How does an antibody grip a surface where charged side chains crowd around a few greasy ones? That is the problem posed by this target, an AsnC/Lrp ligand binding domain-containing transcription regulator from an unclassified Candidatus Bathyarchaeota archaeon. Its site mixes lysines and glutamates with tyrosine, prolines and aliphatic residues. Nobody has measured binding here: every structure and outcome comes from computer prediction.

The target: MVSIAYILINMDIGKGSVLTEALKEIPEIKELYNVYGIYDYVVRVEAETIDQLKYIIAKKIRPLNHIKSTLTMIAIE

The starting Fv: VH: QVQLQQPGAELVKPGASVKLSCKASGYTFTNHFINWVKQRPGQGLEWIGNIVLAEGLTHYNEKFKNKATLTVDTSSSTAYMQLSSLTSDDSAVYYCANWFMREAYWGQGTLVTVSA VL: DIVMTQAAPSVPVTPGESVSISCRSSKSLVGSFGINFVYWFLQRPGQSPQLLIYRASKRYSGVPDRFSGSGSGTAFTLRISRVEAEDVGVYYCLQDYSLSHTFGAGTKLELK

The two are predicted to dock like this:
């Protein structure tokens, strides 16, 4: 059983390849998509619990350079 | 330049508790979690747990859940580890360290000696 | 927990020779994008550990090119070419694939 979060990411202009390579170095990120719309990327994060999802986001994603803003969606059922 | 500052030594009695500090400095806020690592004399490295400095979120090695308590003072960028109910098995050097993707920084370690 | 096994507790070496240090994991450490989540640290006598290799094969800044890492999945190797006296110490692998990190037991490099 896994808990799932999707994180929508806006990034600094021109930094897409740098941020993408950093995201790929996070073992809990299972999918990464460049998307068309208000946000630039969507990542799927998997963990055993919701508390672990919050931990991963705070420890490994939010500290990354070039992120302007994020929106976190934790899947419930 | 990231620096992790730890006191050099603590002498404590069996049954007591000790609170070890690790002050992080010389960097931006983006590198802010602290791992704690135990090394008994002549032994290997053993991961205790870590804490996210900005939010106080923790994850523990199950072996240490009832021995170690990790806290943080976010205003001073200082992480703490309290070790409870000390025995001679707790005599060790305790490191704080940050490893994240492509970087790692280690404190100099605090030697804890548990002696009657 | 993921077990990290360094089968050799020590390796004697003559200065100028090359040596390899092995680390195996109980679970694959490769992520969804092909990256292996293994660090190698050196602890010289009386010192704190220092980073040598991250992501199984990438040398940390300032680490001499005689150090190299290789391997994938469950088997990883640290190679030291032309060993020098300053390379004496204990070498540890660490996995950061899971949230519960695990060190290998260490391999001591000794000069003969």
């Amino acid at each position: 059983m896994v808990s799932i979060a999707y994180i929508l990411i806006n990034m600094d202009i021109g930094k897409g390849s740098v941020l993408t390579e950093a995201l790929k170095e996070i073992p809990e990120i299972k999918e990464l998509y460049n998307v068309y719309g208000i946000y630039d990327y969507v990542v799927r994060v998997e963990a055993e619990t919701i508390d672990q999802l919050k931990y991963i986001i705070a420890k490994k994603i939010r500290p990354l350079n070039h992120i302007k803003s994020t929106l976190t969606m934790i899947a419930i059922e | 330049q990231v620096q992790l500052q730890q006191p050099g030594a603590e002498l404590v009695k069996p049954g007591a508790s000790v609170k070890l500090s690790c002050k992080a400095s010389g960097y931006t806020f983006t590198n802010h979690f602290i791992n704690w690592v135990k090394q008994r004399p002549g032994q290997g490295l053993e991961w205790i747990g870590n804490i996210v400095l900005a939010e106080g979120l923790t994850h523990y090695n199950e072996k240490f859940k009832n021995k170690a308590t990790l806290t943080v003072d976010t205003s001073s960028s200082t992480a703490y580890m309290q070790l409870s109910s000390l025995t001679s098995d707790d005599s060790a050097v305790y490191y704080c360290a940050n490893w994240f993707m492509r970087e790692a920084y280690w404190g100099q370690g605090t030697l804890v000696t548990v002696s009657a | 927990d993921i077990v990290m096994t360094q089968a050799a507790p020590s390796v004697p070496v003559t200065p100028g020779e090359s040596v390899s240090i092995s680390c195996r994991s109980s679970k694959s450490l490769v992520g969804s994008f092909g990256i292996n989540f293994v660090y190698w640290f050196l602890q010289r006598p009386g010192q704190s550990p220092q980073l040598l290799i991250y992501r199984a094969s990438k040398r940390y800044s300032g680490v001499p090119d005689r150090f190299s890492g290789s391997g994938s999945g469950t088997a990883f190797t640290l190679r030291i070419s032309r060993v020098e006296a300053e390379d004496v110490g204990v070498y540890y692998c660490l996995q950061d694939y899971s949230l519960s990190h695990t060190f290998g037991a260490g391999t001591k490099l000794e000069l003969k």

Numbering runs sequentially along each chain. Binder residues are labelled VH or VL, and all others are the target's. Each round tests swaps on the incumbent, the best design so far.

## Round 1: VL R55K

Predicted binding strength for VL R55K seems level with the incumbent's, and the swap is not kept. In CDR-L2, lysine takes over arginine's salt bridge to target E25 and also rests against that glutamate. Either cation appears to serve.

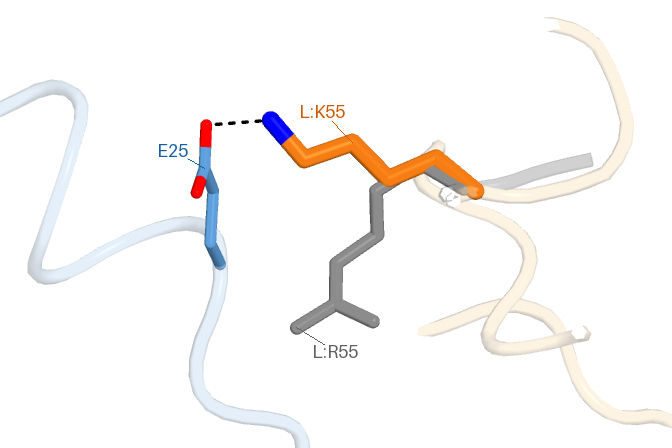
VL R55K beside target E25, with the old side chain gray, the new one orange and target residues blue. In every panel, a dashed line is a polar contact in that particular model; the text goes by what most predictions agree on, which may be fewer bonds.

## Round 2: VL S32R

Modelled binding with VL S32R worsens, so serine stays. Both residues touch target K30 from CDR-L1, and arginine adds a hydrogen bond to its backbone. Placing a long cation beside a lysine may cost more than that bond returns.

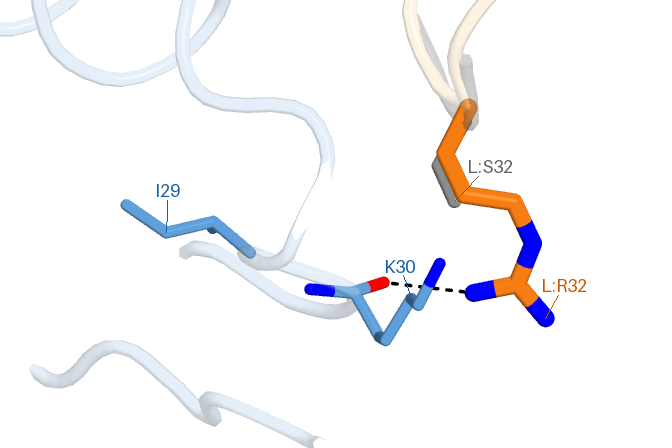
VL S32R with target I29 and K30.

## Round 3: VH T30M, VH E55I, VL F33Y

With VH T30M, VH E55I and VL F33Y, the binder is predicted to rank far below the incumbent. No reliable complex emerges. Previously, VH T30 had no stable contact, VH E55 paired with target R62, and VL F33 nestled among target K24, I29, E31 and L32. Losing the charge pair or adding a hydroxyl could each hurt, but the effects cannot be separated.

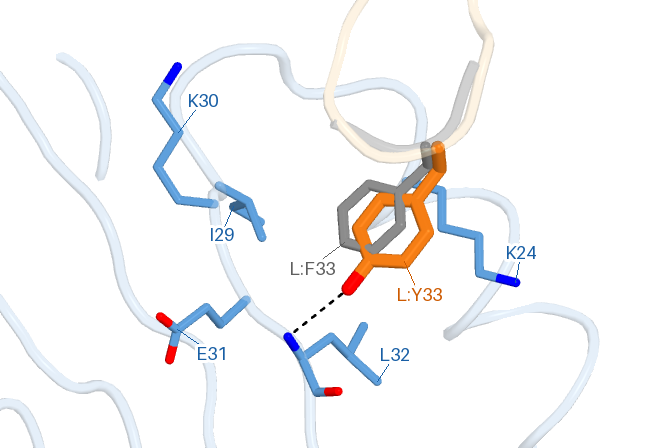
VL F33Y with target K24, I29, K30, E31 and L32.

## Round 4: VH F33Y, VH R102K

VH F33Y and VH R102K together seem inconsequential for predicted binding, and neither is kept. In CDR-H1, tyrosine lies against target K59 as phenylalanine did. In CDR-H3, lysine gives up arginine's salt bridge to target E25, which suggests that bridge is dispensable here.

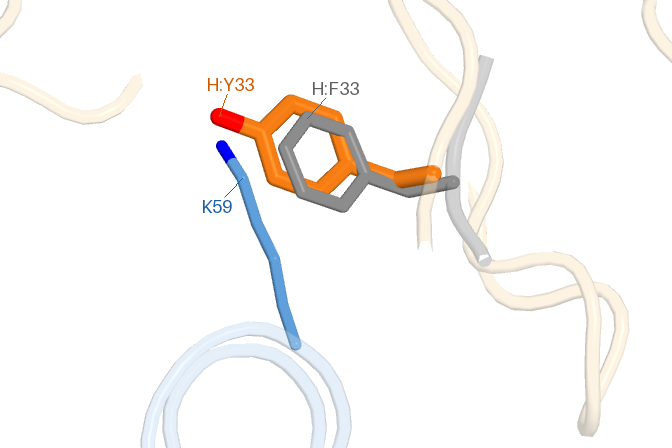
VH F33Y beside target K59.

## Round 5: VL L99Y

With VL L99Y present, the binder's hold is expected to loosen sharply, so leucine stays. From CDR-L3, leucine fits against the target helix at Q52, Y55 and I56. The tyrosine variant cannot be placed with confidence; perhaps the longer, rigid ring lacks room.

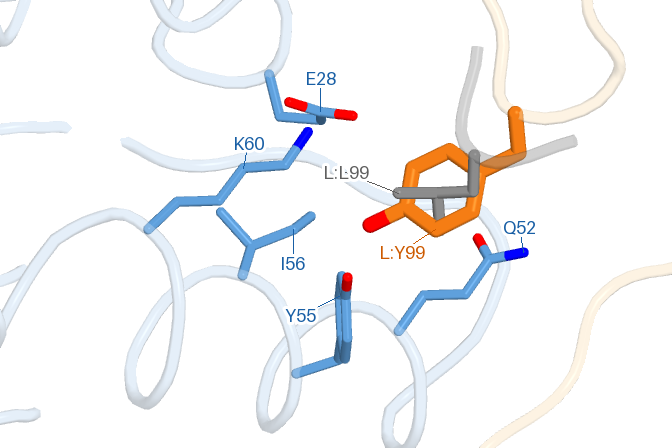
VL L99Y with target E28, Q52, Y55, I56 and K60.

## Round 6: VH F33I, VH R102K, VL F37L

With VH F33I, VH R102K and VL F37L, the modelled binder appears to bind far less tightly. Its position on the target becomes uncertain. Gone are the rings that covered target K59 (VH F33) and target E25, I26 and P27 (VL F37). Since VH R102K was tolerated in round 4, suspicion falls on losing one or both rings.

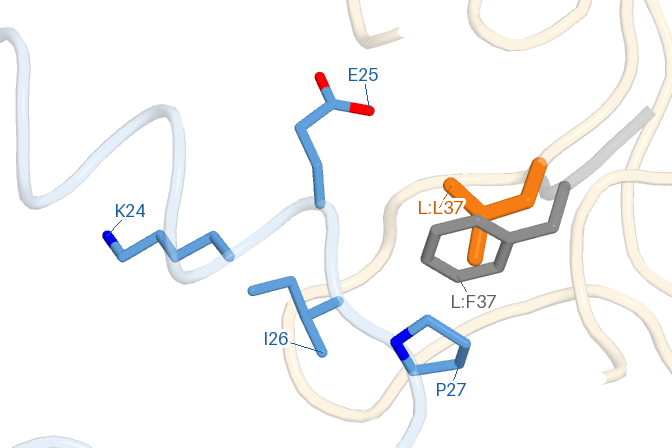
VL F37L with target K24, E25, I26 and P27.

## Round 7: VH F100M, VH R102K, VL H101L

Predicted binding strength with VH F100M, VH R102K and VL H101L seems unchanged, and the incumbent stays. VH F100 lay against target K60 and L64, whereas methionine only grazes L64. The salt bridge from VH R102 to target E25 disappears, as does the hydrogen bond from VL H101 to target K59. The contacts don't explain why these losses cost so little.

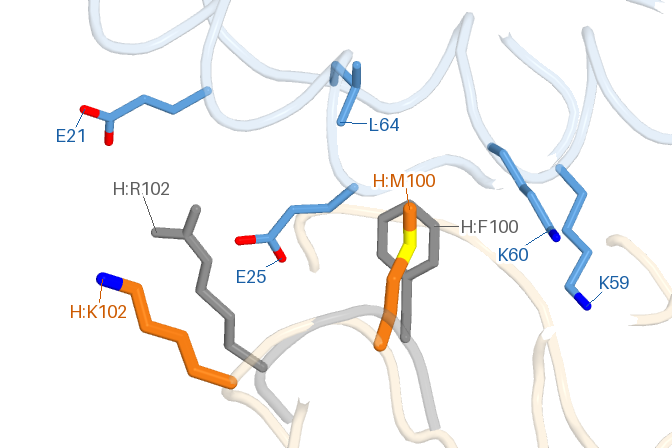
VH F100M and VH R102K with target E21, E25, K59, K60 and L64.

## Round 8: VH M101Q

Computed binding with VH M101Q improves, making this the new incumbent. Methionine in CDR-H3 touched target A22, E25, I26 and L64. Glutamine stays against E25 and hydrogen-bonds to the backbone of A22. A well-aimed polar bond seems to suit this helix better than broader greasy contact.

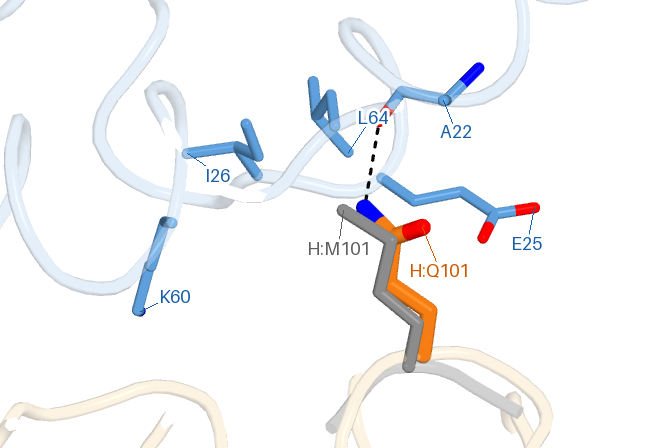
VH M101Q with target A22, E25, I26, K60 and L64.

## Round 9: VH H59N

With VH H59N, the binder is predicted to rank below the incumbent, so histidine stays. Its ring in CDR-H2 leans on target Y55, which the smaller asparagine hardly reaches. That lost ring contact probably accounts for the drop.

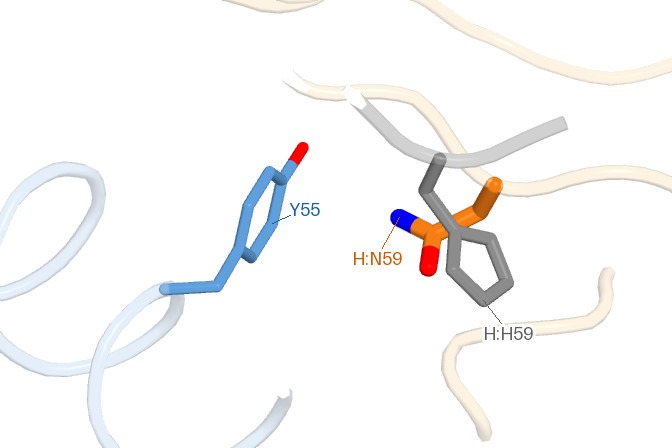
VH H59N beside target Y55.

## Round 10: VH N31K, VL I35V, VL H101D

VH N31K, VL I35V and VL H101D together seem favorable to predicted binding, and all are carried forward. VH K31 reaches target P63, where asparagine had no lasting contact. VL V35 keeps target E25 but releases K24, and VL D101 gives up histidine's hydrogen bond to target K59. Elsewhere, VH Q101 settles against target A22 and VL F37 against target I26. No single swap can claim the gain.

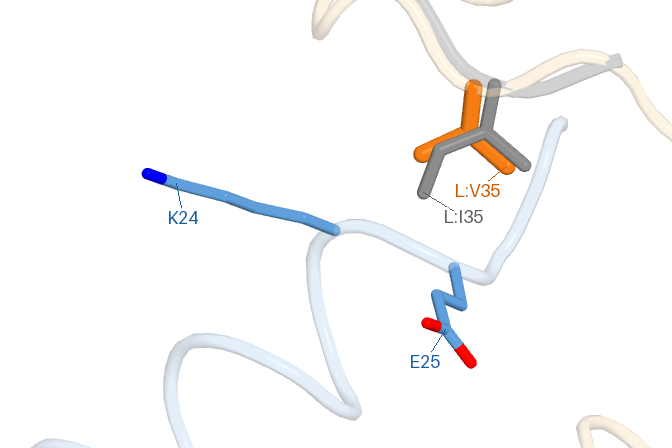
VL I35V with target K24 and E25.

## Round 11: VH E55K, VL F33M

With VH E55K and VL F33M present, the binder's hold is expected to loosen greatly, and both are dropped. The salt bridge to target R62 becomes a close encounter between positive charges. Methionine keeps most of the phenylalanine's neighbours but loses target K30, while VL S32 gains a hydrogen bond to the backbone of target I29. Repulsion is a plausible cause, though the missing ring may matter too.

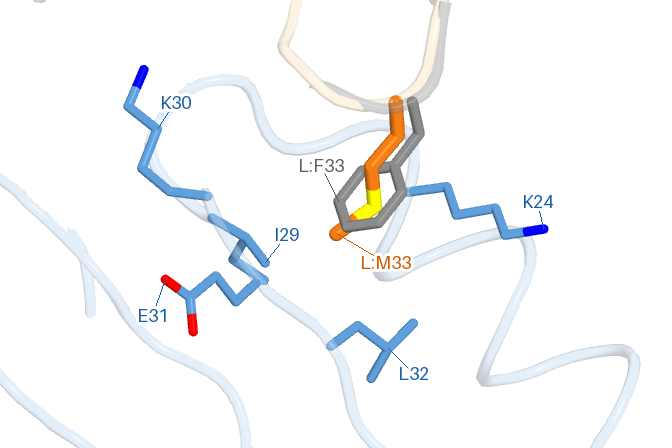
VL F33M with target K24, I29, K30, E31 and L32.

## Round 12: VH V52I, VH L57Y, VH F100V

With VH V52I, VH L57Y and VH F100V, the modelled binder appears to bind less tightly, so the incumbent stands. Isoleucine keeps valine's contacts with target Y55, A58 and K59, and tyrosine extends leucine's reach from target Y55 to K54 and A58. VL R55 also gains a hydrogen bond to the backbone of target E25. However, VH V100 loses target K60 and L64, and VH K31 leaves target P63. Those losses, or crowding in CDR-H2, may outweigh the additions.

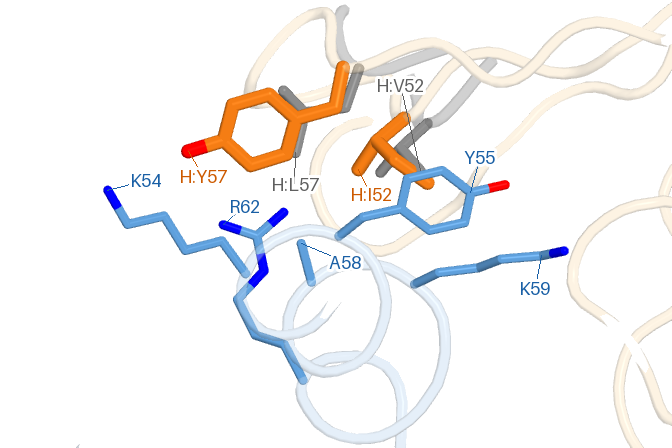
VH V52I and VH L57Y with target K54, Y55, A58, K59 and R62.

## Round 13: VH K31D, VH N50R

Predicted binding strength with VH K31D and VH N50R seems far lower than the incumbent's, and neither is kept. Aspartate only brushes target P63, where lysine made contact. Arginine preserves asparagine's hydrogen bond to target Y55 but presses its positive charge against target K59. That repulsion is a likely contributor, though it is not tested alone.

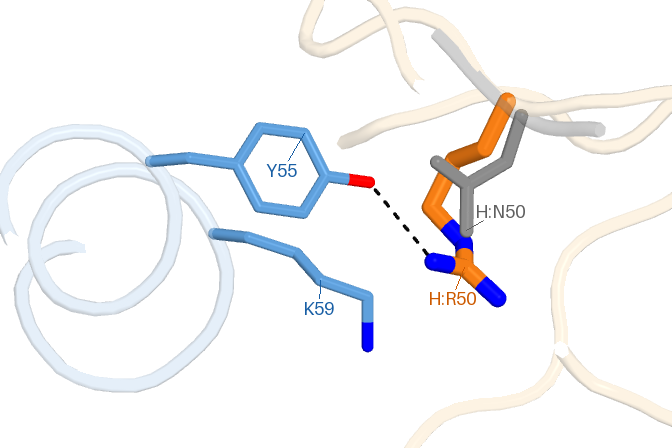
VH N50R with target Y55 and K59.

## Round 14: VL F33L

Modelled binding with VL F33L worsens dramatically, so phenylalanine stays. Its ring spans target K24 and the stretch from I29 to L32, while leucine retains only K24. Being hydrophobic is apparently not enough: this spot seems to need the ring's breadth and reach.

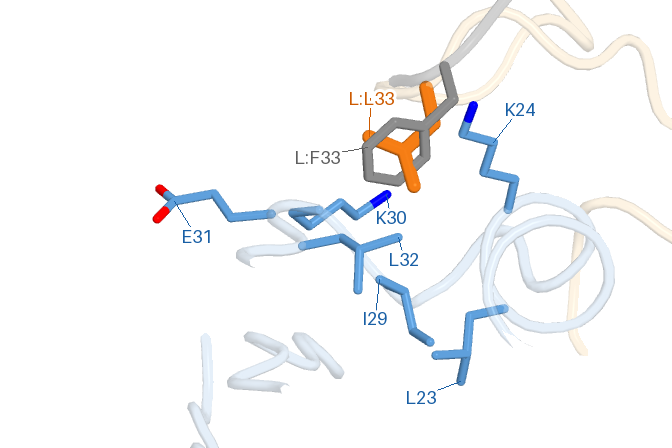
VL F33L with target L23, K24, I29, K30, E31 and L32.

## Round 15: VH H32N, VL R55K

With VH H32N and VL R55K, the binder is predicted to rank above the incumbent, and both are carried forward. Neither residue at VH 32 steadily touches the target. By now VL R55 merely rests against target E25, and lysine restores the salt bridge. VH N50 also gains contact with target K59, while VH Q101 lies less closely against target A22. VL R55K was neutral in round 1, so the gain may reflect the changed background, VH H32N or both.

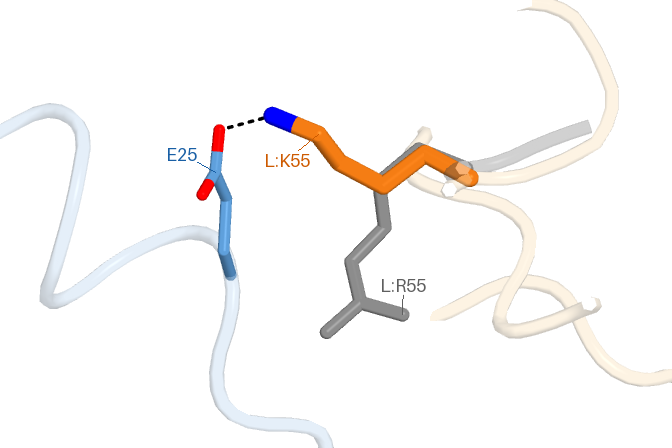
VL R55K beside target E25.

## Round 16: VH V52L

VH V52L seems unfavorable to predicted binding, and valine stays. Leucine touches the same target residues, Y55, A58 and K59, but neighbouring VH N50 loses its contact with K59. The larger side chain may disturb the fit of CDR-H2.

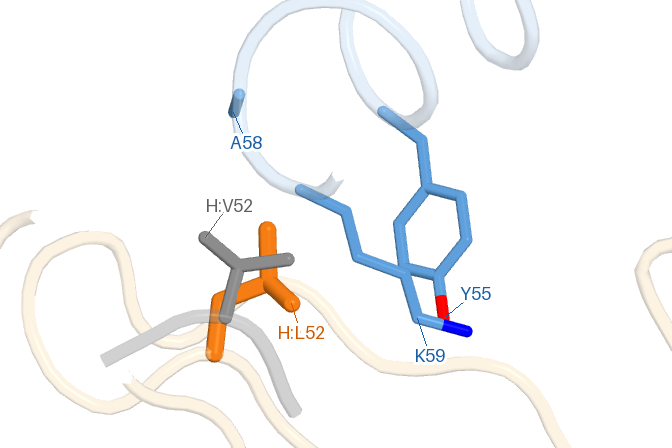
VH V52L with target Y55, A58 and K59.

## What this target wants

The round 15 design is the best overall, predicted to bind far better than the start through a confidently modelled interface. It carries VH N31K, H32N and M101Q, with VL I35V, R55K and H101D.

The final Fv: VH: QVQLQQPGAELVKPGASVKLSCKASGYTFTKNFINWVKQRPGQGLEWIGNIVLAEGLTHYNEKFKNKATLTVDTSSSTAYMQLSSLTSDDSAVYYCANWFQREAYWGQGTLVTVSA VL: DIVMTQAAPSVPVTPGESVSISCRSSKSLVGSFGVNFVYWFLQRPGQSPQLLIYKASKRYSGVPDRFSGSGSGTAFTLRISRVEAEDVGVYYCLQDYSLSDTFGAGTKLELK

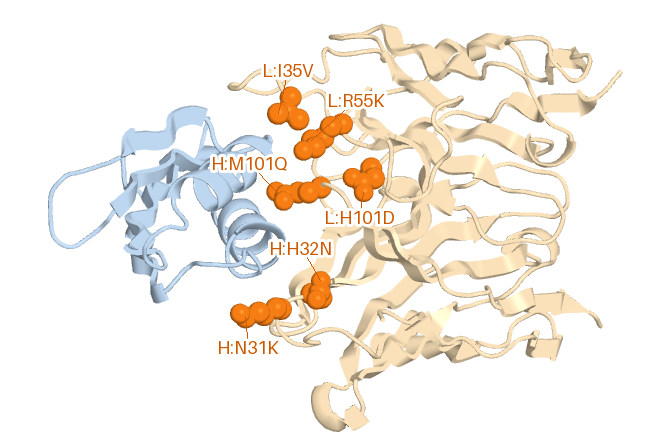
The final complex, with the target pale blue, the binder pale orange and side chains that differ from the start as orange spheres.

Around target K24 to L32, the predictions favor phenylalanine at VL 33 and, less certainly, at VL 37. They also favor a cation at VL 55 facing target E25, and glutamine at VH 101 bonding to the backbone of target A22.

Along the target helix bearing Y55 and K59, they favor a close fit: leucine at VL 99, valine at VH 52, histidine at VH 59 and an aromatic ring at VH 33. Combined swaps also point to keeping VH N50 for target Y55 and VH E55 for target R62. VH 102 and VL 101 look more forgiving.

The predictions argue against placing positive charges beside target K30, K59 or R62, shrinking VL F33, and enlarging VL L99 or VH V52. On this surface, an extra contact does not guarantee better predicted binding; the side chain's shape and charge must also suit its neighbours.